The target is a DUF4219 domain-containing protein from Mesangiospermae.

Target sequence: MASNGIIPFQVSMLNNINYENWSIKMKALLEVQDIWEMVEKGYNESQDESNLSQAEKDSLRDSRKRDKKALYLIFQGLDDEAFEKISNVKSAKVARKKLQTSYNGAEQVKKVHLQILRGEFEALHMK

Starting binder: SETPAEKKKRRLTPLIGAMAVAKMKAELYELGENNGGLTDEEIAELIKADIRRFAKERGLEMSEEEVEELAKKAFAEVMQ

Here is the predicted structure of the unmutated complex.
Amino acid sequence: MASNGIIPFQVSMLNNINYENWSIKMKALLEVQDIWEMVEKGYNESQDESNLSQAEKDSLRDSRKRDKKALYLIFQGLDDEAFEKISNVKSAKVARKKLQTSYNGAEQVKKVHLQILRGEFEALHMK
Amino acid sequence: SETPAEKKKRRLTPLIGAMAVAKMKAELYELGENNGGLTDEEIAELIKADIRRFAKERGLEMSEEEVEELAKKAFAEVMQ
């Protein structure tokens, strides 16, 4: 059960063959939490707050809050192998982009491999 | 040479720490600027509890000394 702590939701686990379905479910969870836009668009980080108005400081804190929540939810959906690849990222937007690159490529290689196997099967039957 | 169990522990210990950091950062931001009134000592105890749970979920045995060492690193990262 992954429902312990302040964020009591269960998330589905990513593996090499379920990225598309996993990403749809993760997006839905992030939308229910009203933080999907943070993952999609990100936010403008500022380490120097000395020239920010109070309104800008409040907005920045809200952006950081939403980002850390999204990042943790994404991490909960990863097995240890997937998490090891991205455990050092600092934003949910970057985490999502890295996962897309890693797992969309694996799905494409799988499709090409199946096409090769289908062609070999048909060649055997043409003889 | 390193046993499979020793290799698993070496690989997973930093991942457990990283997960504990991510969880605590999310929780502290949710609680607000004063960390919901939590003291540093209370935050450290919560991090240790998460580390023990994450280790148990993975079948890792961690001594209390090892939990303390990992929690110190995680606490420093959470609070920076």

All structures here are modeled, and every effect on binding is a prediction, not a measurement.

Applied to the starting binder, p.Leu15Asn is predicted to disfavor binding strongly. Leu15, on the binder's first helix, rests against target Asp80, Phe83 and Glu84. Asparagine keeps Phe83 and hydrogen-bonds to Asp80, but the Glu84 contact goes, as does a salt bridge between binder Glu77 and target Lys90. The new bonds apparently cannot replace leucine's nonpolar fit. The start remains the baseline, the design each candidate must beat for its changes to be kept.

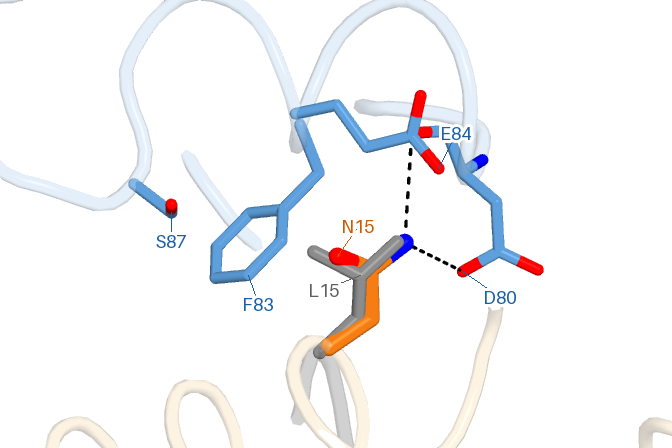
Binder change p.Leu15Asn beside target Asp80, Phe83 and Glu84, with the old side chain gray, the new one orange and target residues blue. The close-ups each come from a single predicted structure, whose polar contacts are dashed; a bond that most other predictions lack is treated as absent in the text.

With p.Tyr29Leu and p.Phe54Leu, the binder is expected to hold the target far less firmly. Binder Tyr29 lies against target Arg61, Arg64, Lys65 and Lys68, while Phe54, on the second helix, grazes target Tyr72. The candidate has no reliable docking position. An aromatic ring suits long, basic side chains, but either change could be responsible.

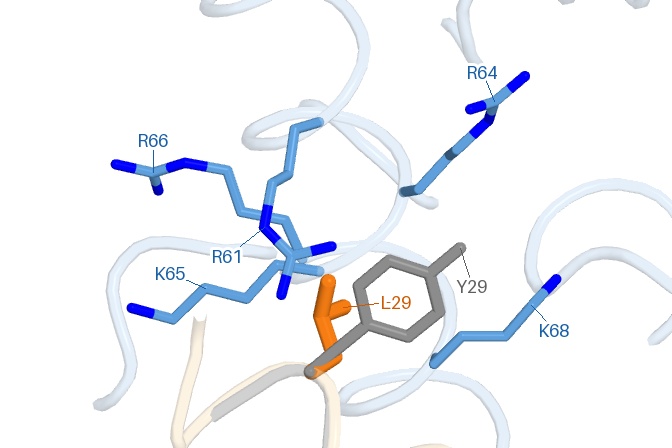
Change p.Tyr29Leu, overlaid on the earlier pose, near target Arg61, Arg64, Lys65 and Lys68.

When p.Lys25Tyr is applied, modeled binding weakens sharply. Binder Lys25 only brushes target Lys68, and removing a positive charge there might seem helpful. Yet the tyrosine variant finds no dependable pose, a loss that so faint a contact does not explain.

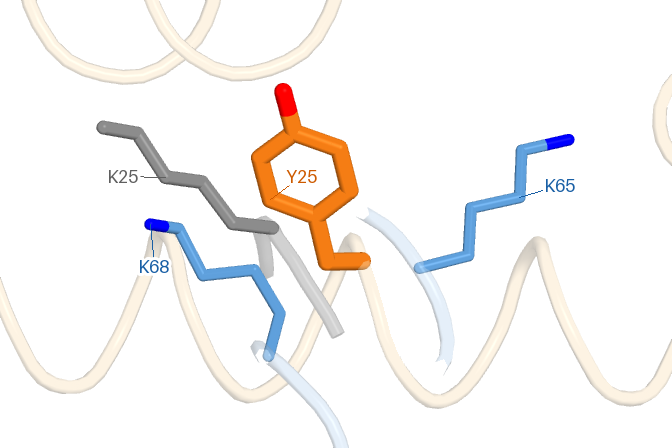
Change p.Lys25Tyr near target Lys65 and Lys68.

Applied to the baseline, p.Ala18Leu heavily disfavors predicted binding. The methyl group of binder Ala18 sits against target Phe83, and with leucine the complex becomes uncertain. Both residues are nonpolar, so the likely difficulty is fit, with little room between helix and ring.

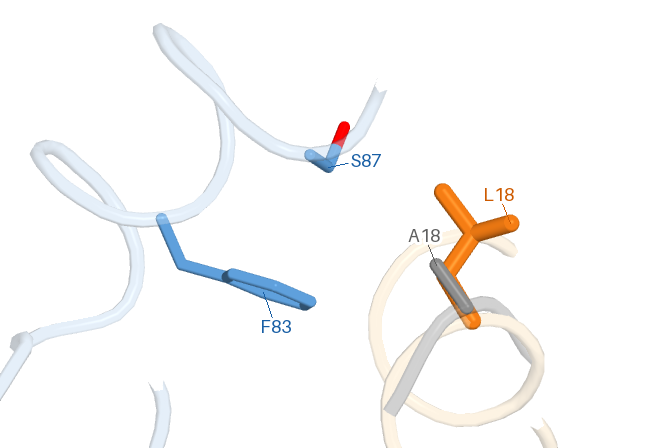
Change p.Ala18Leu beside target Phe83 and Ser87.

With p.Met19Trp and p.Lys23Trp, the binder should grip the target much more loosely. Binder Met19 reaches target Tyr72, Phe75 and Phe83, and Lys23, one turn along, leans on Tyr72. No convincing arrangement emerges for the candidate. Rigid indole rings may fit this aromatic surface less well than flexible chains, though the changes cannot be judged separately.

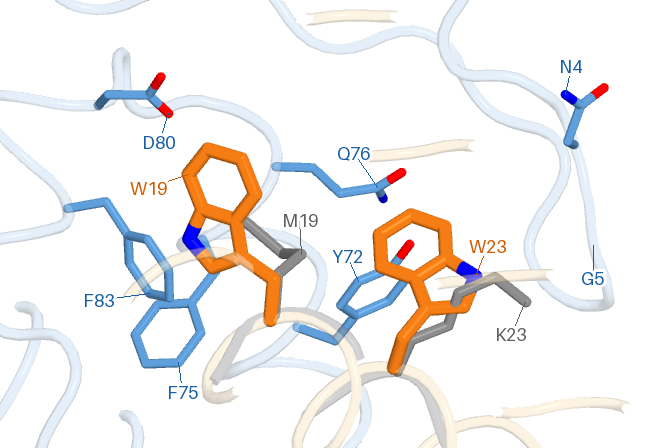
Changes p.Met19Trp and p.Lys23Trp, superposed on the earlier pose, near target Tyr72, Phe75 and Phe83.

When p.Ala22Lys and p.Ala26Gly are applied, the predicted association weakens greatly. Binder Ala22 meets target Phe75 and Ala26 meets target Lys68, but the variant cannot be placed with confidence. Lysine brings bulk and charge to a nonpolar contact, while glycine removes a methyl group and tends to loosen helices. Either could do the damage.

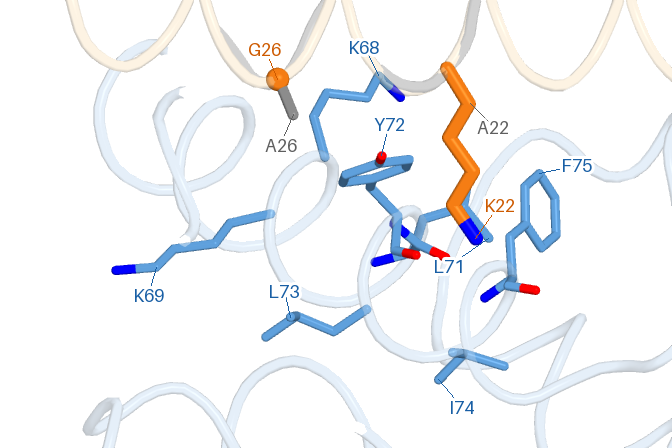
Changes p.Ala22Lys and p.Ala26Gly, overlaid on the earlier pose, near target Lys68, Tyr72 and Phe75.

Together, p.Leu15Arg and p.Glu33Gln strongly disfavor computed binding. Arginine could in principle pair with target Asp80 or Glu84, but it replaces the leucine that covers target Phe83. Glutamine removes a negative charge from the binder loop next to target Arg61. No trustworthy pose remains to show which matters more.

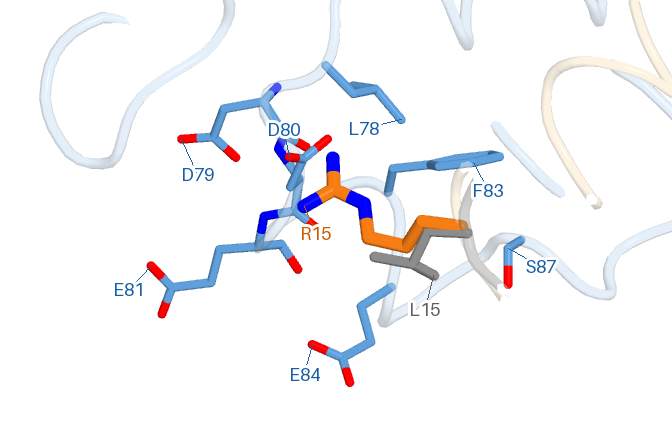
Change p.Leu15Arg, superposed on the earlier pose, among target Asp80, Phe83 and Glu84.

With p.Arg11Asn, the binder is predicted to hold on far less firmly. Binder Arg11, early in the first helix, forms a salt bridge with target Glu84. Asparagine has neither the charge nor the reach for that pairing, which plausibly explains why docking becomes uncertain.

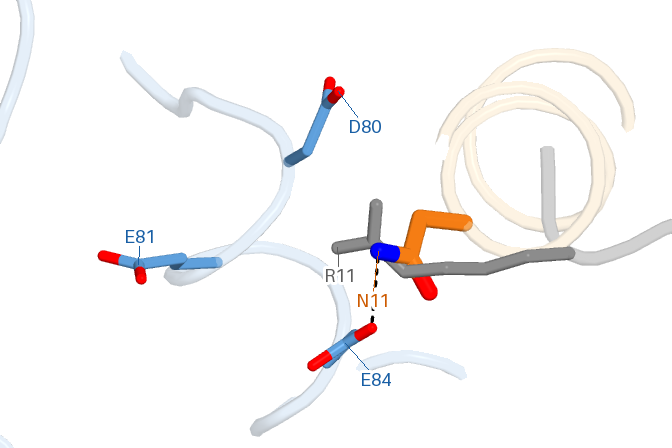
Change p.Arg11Asn near target Asp80, Glu81 and Glu84.

When p.Leu15Met and p.Arg53Leu are applied, binding should weaken markedly. Methionine keeps position 15 nonpolar but lacks leucine's branched shape against target Phe83. Binder Arg53, on the second helix, has no consistent contact with the target, though it could support the fold. The pose is unresolved, and so is the contribution of each change.

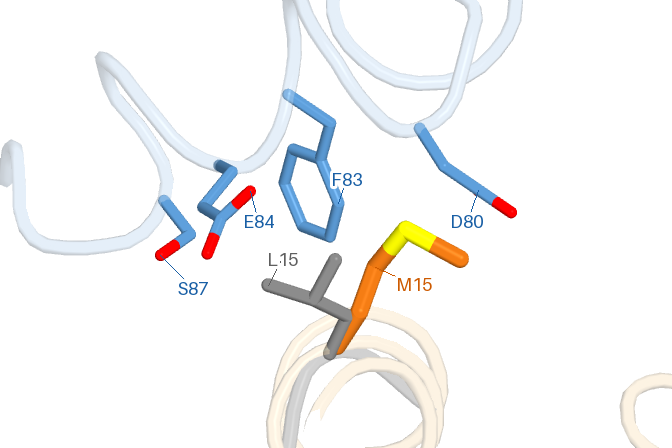
Change p.Leu15Met, overlaid on the earlier pose, beside target Asp80, Phe83 and Glu84.

Applied to the baseline, p.Arg11Tyr with p.Lys23Phe is computed to be highly unfavorable. Tyrosine cannot form binder Arg11's salt bridge to target Glu84, and phenylalanine puts a stiff ring where binder Lys23 lay along target Tyr72. The candidate has no credible pose. Lost charge would fit the asparagine result at position 11, but it is not isolated here.

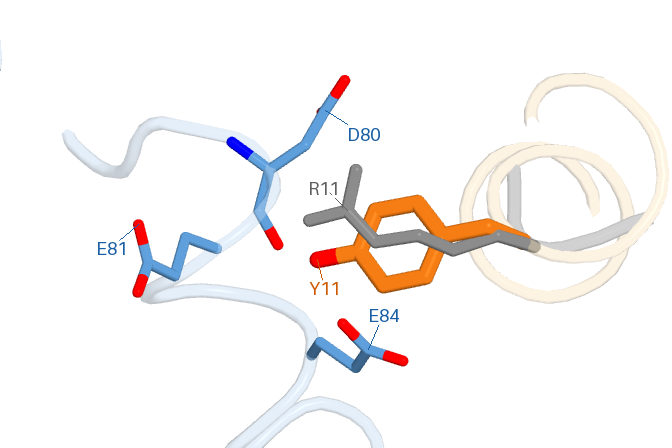
Change p.Arg11Tyr, superposed on the earlier pose, near target Asp80, Glu81 and Glu84.

With p.Lys23Gln alone, the modeled hold on the target is much weaker. The contact with target Tyr72 gives way to an ill-defined complex, although glutamine adds no bulk. Lysine's long, positively charged chain may be what suits this ring, a reading consistent with the tryptophan and phenylalanine candidates.

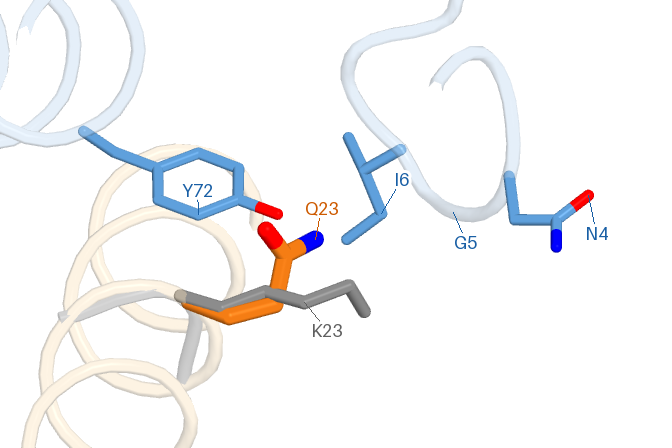
Change p.Lys23Gln, overlaid on the earlier pose, near target Ile6 and Tyr72.

When p.Ala18Glu is applied, the interaction is expected to weaken severely. A larger, charged group replaces the methyl facing target Phe83, and no stable placement is found. As with leucine, crowding is a plausible cause, now with the added cost of shielding a carboxylate from water.

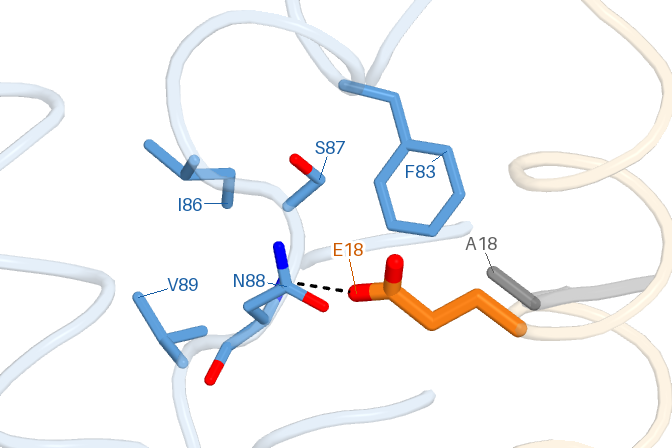
Change p.Ala18Glu near target Phe83, Ile86 and Ser87.

Applied to the baseline, p.Glu27Gln disfavors predicted binding, though less drastically. Binder Glu27 touches target Ile6 and hydrogen-bonds to its backbone, whereas glutamine keeps only the touch. Target Arg61 also loses its contact with binder Tyr29 and its hydrogen bond to the Gly32 backbone. The carboxylate, a stronger acceptor than an amide, may help seat this end of the helix.

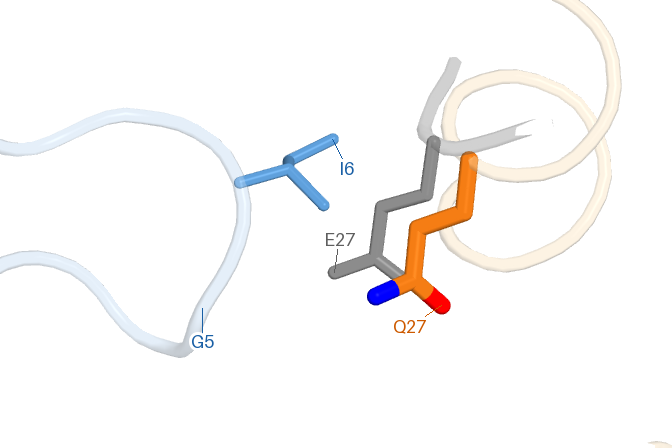
Change p.Glu27Gln beside target Gly5 and Ile6.

With p.Arg53Ser and p.Glu77Leu, the binder should hold the target far more weakly. Arg53 has no steady partner on the target, but Glu77, on the binder's third helix, pairs with target Lys90. Leucine cannot make that salt bridge, and the pose becomes doubtful. An effect of serine on the fold is also possible.

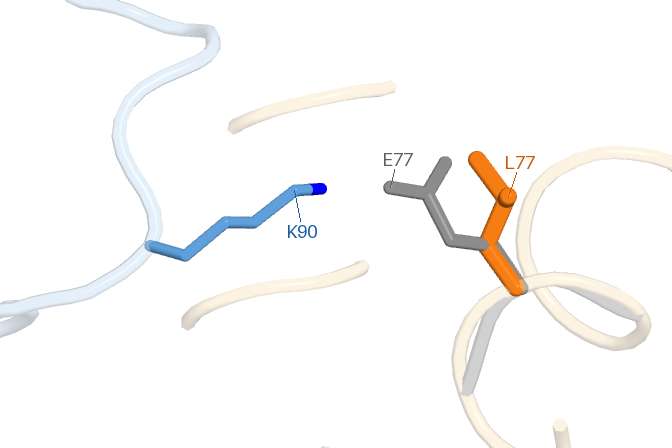
Change p.Glu77Leu, superposed on the earlier pose, near target Lys90.

When p.Val21Ile is applied, predicted binding strengthens, and this candidate becomes the baseline. Neither valine nor isoleucine at this first-helix position touches the target consistently, so contacts do not explain the gain. Isoleucine is slightly larger and better suited to helices, and may steady the binder itself.

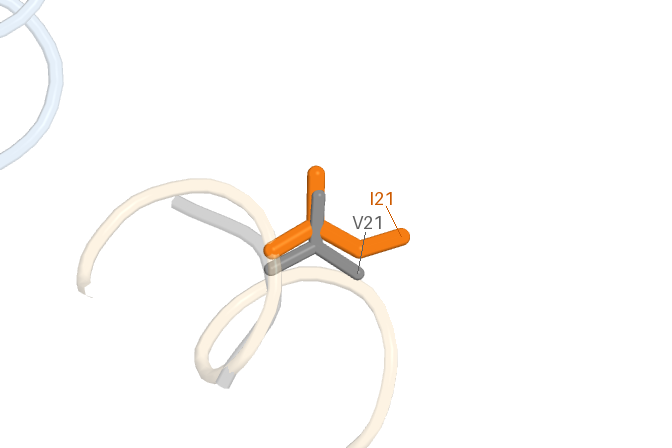
Change p.Val21Ile, with no target residue close enough to draw.

Applied to the Ile21 baseline, p.Pro14Ala is predicted to disfavor binding strongly and is not kept. Binder Pro14 makes no lasting contact with the target, yet the alanine variant lacks a reliable pose. Contacts offer no explanation, although proline may shape the first helix.

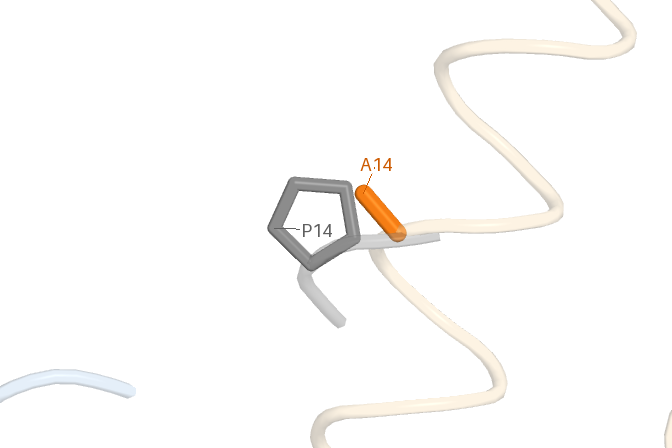
Change p.Pro14Ala, with no target residue near enough to show.

With p.Ala18Gly, the binder is expected to hold the target much less firmly. Glycine removes the methyl group that meets target Phe83 and makes the helix more flexible, and the pose is no longer well defined. Since leucine and glutamate also fare badly, the site seems to need a side chain, but only a very small one.

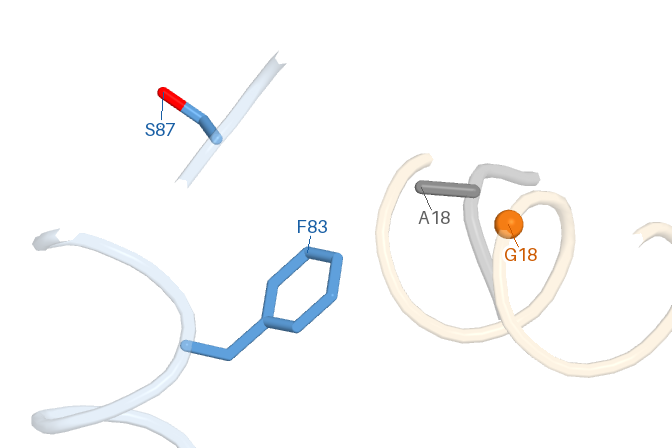
Change p.Ala18Gly beside target Phe83 and Ser87.

When p.Ala18Asn and p.Glu77Gln are applied, computed binding falls steeply. Binder Asn18 keeps the contact with target Phe83 and adds a hydrogen bond to target Ser87, while Gln77 only skims target Lys90 where glutamate formed a salt bridge. Either change may be costly, and a new hydrogen bond again comes without an overall gain.

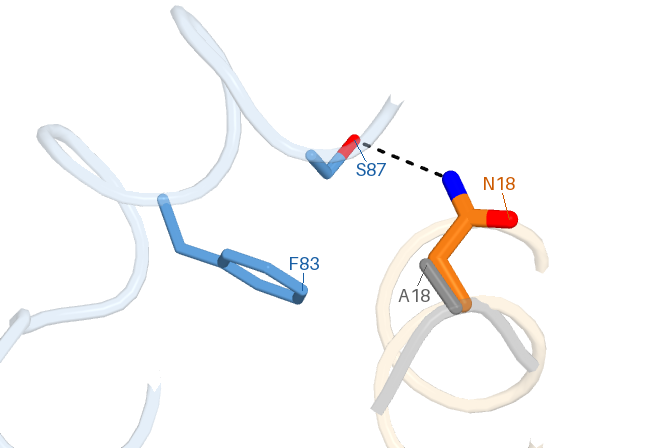
Change p.Ala18Asn near target Phe83 and Ser87.

Applied together to the Ile21 baseline, p.Pro14Ala and p.Gly32Glu strongly favor predicted binding, and both are kept. The binder shifts on the target. Its Ala14 now meets target Phe83, while Glu32, in the loop after the first helix, just reaches target Arg61. Neither Pro14 nor Gly32 has a steady contact in the baseline. Binder Arg11 gains a salt bridge to target Asp80, and binder Leu15 trades target Glu84 for Phe75. Binder Met19 leaves target Phe83, and binder Arg58 no longer rests on target Asp80.

Because p.Pro14Ala alone is unfavorable, its value evidently depends on Glu32, which is never tested alone. The faint Arg61 contact seems too little to explain the gain, which more probably reflects the reseated helix.

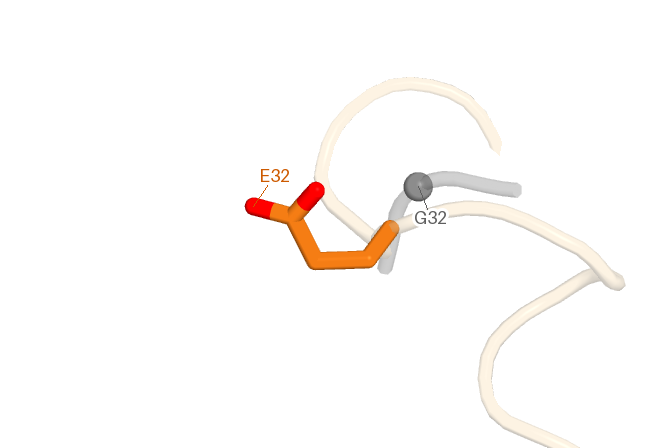
Change p.Gly32Glu, with the old binder overlaid on the new pose and no target residue close enough to draw.

The best design carries p.Pro14Ala, p.Val21Ile and p.Gly32Glu. It is predicted to bind far better than the start, with a confidently modeled interface.

Final binder: SETPAEKKKRRLTALIGAMAIAKMKAELYELEENNGGLTDEEIAELIKADIRRFAKERGLEMSEEEVEELAKKAFAEVMQ

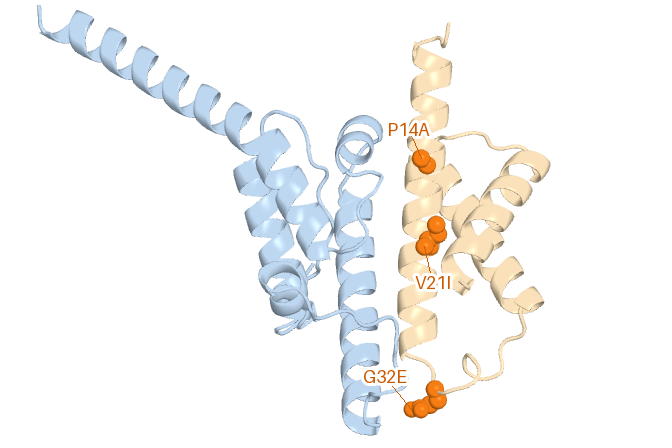
The final complex, with the target pale blue, the binder pale orange and side chains that differ from the start as orange spheres.

The predictions favor a binder that lays one helix across the target's aromatic Tyr72, Phe75 and Phe83. That face uses alanine at binder positions 14, 18, 22 and 26, with Leu15, Met19 and Lys23 supplying longer chains. The evidence is clearest for alanine at 18, leucine at 15 and lysine at 23, while positions 19, 22 and 26 are tested only in paired changes.

Around this center, the models favor complementary charges. Binder Arg11 pairs with target Asp80 and Glu84, binder Glu77 with target Lys90, and binder Glu30 with target Lys65. Binder Tyr29 spreads over the target's basic patch of Arg61, Arg64, Lys65 and Lys68, where backbone hydrogen bonds also engage Arg61. Glutamate is preferred to glutamine at binder position 27, although its bond to target Ile6 is absent from the final pose.

The predictions argue against adding bulk to the aromatic-facing side, putting glycine in that helix, removing salt-bridge charges, or trading nonpolar fit for hydrogen bonds. They favor keeping Ile21 and carrying Ala14 together with Glu32, all at positions that have no steady contact with the target when they are changed.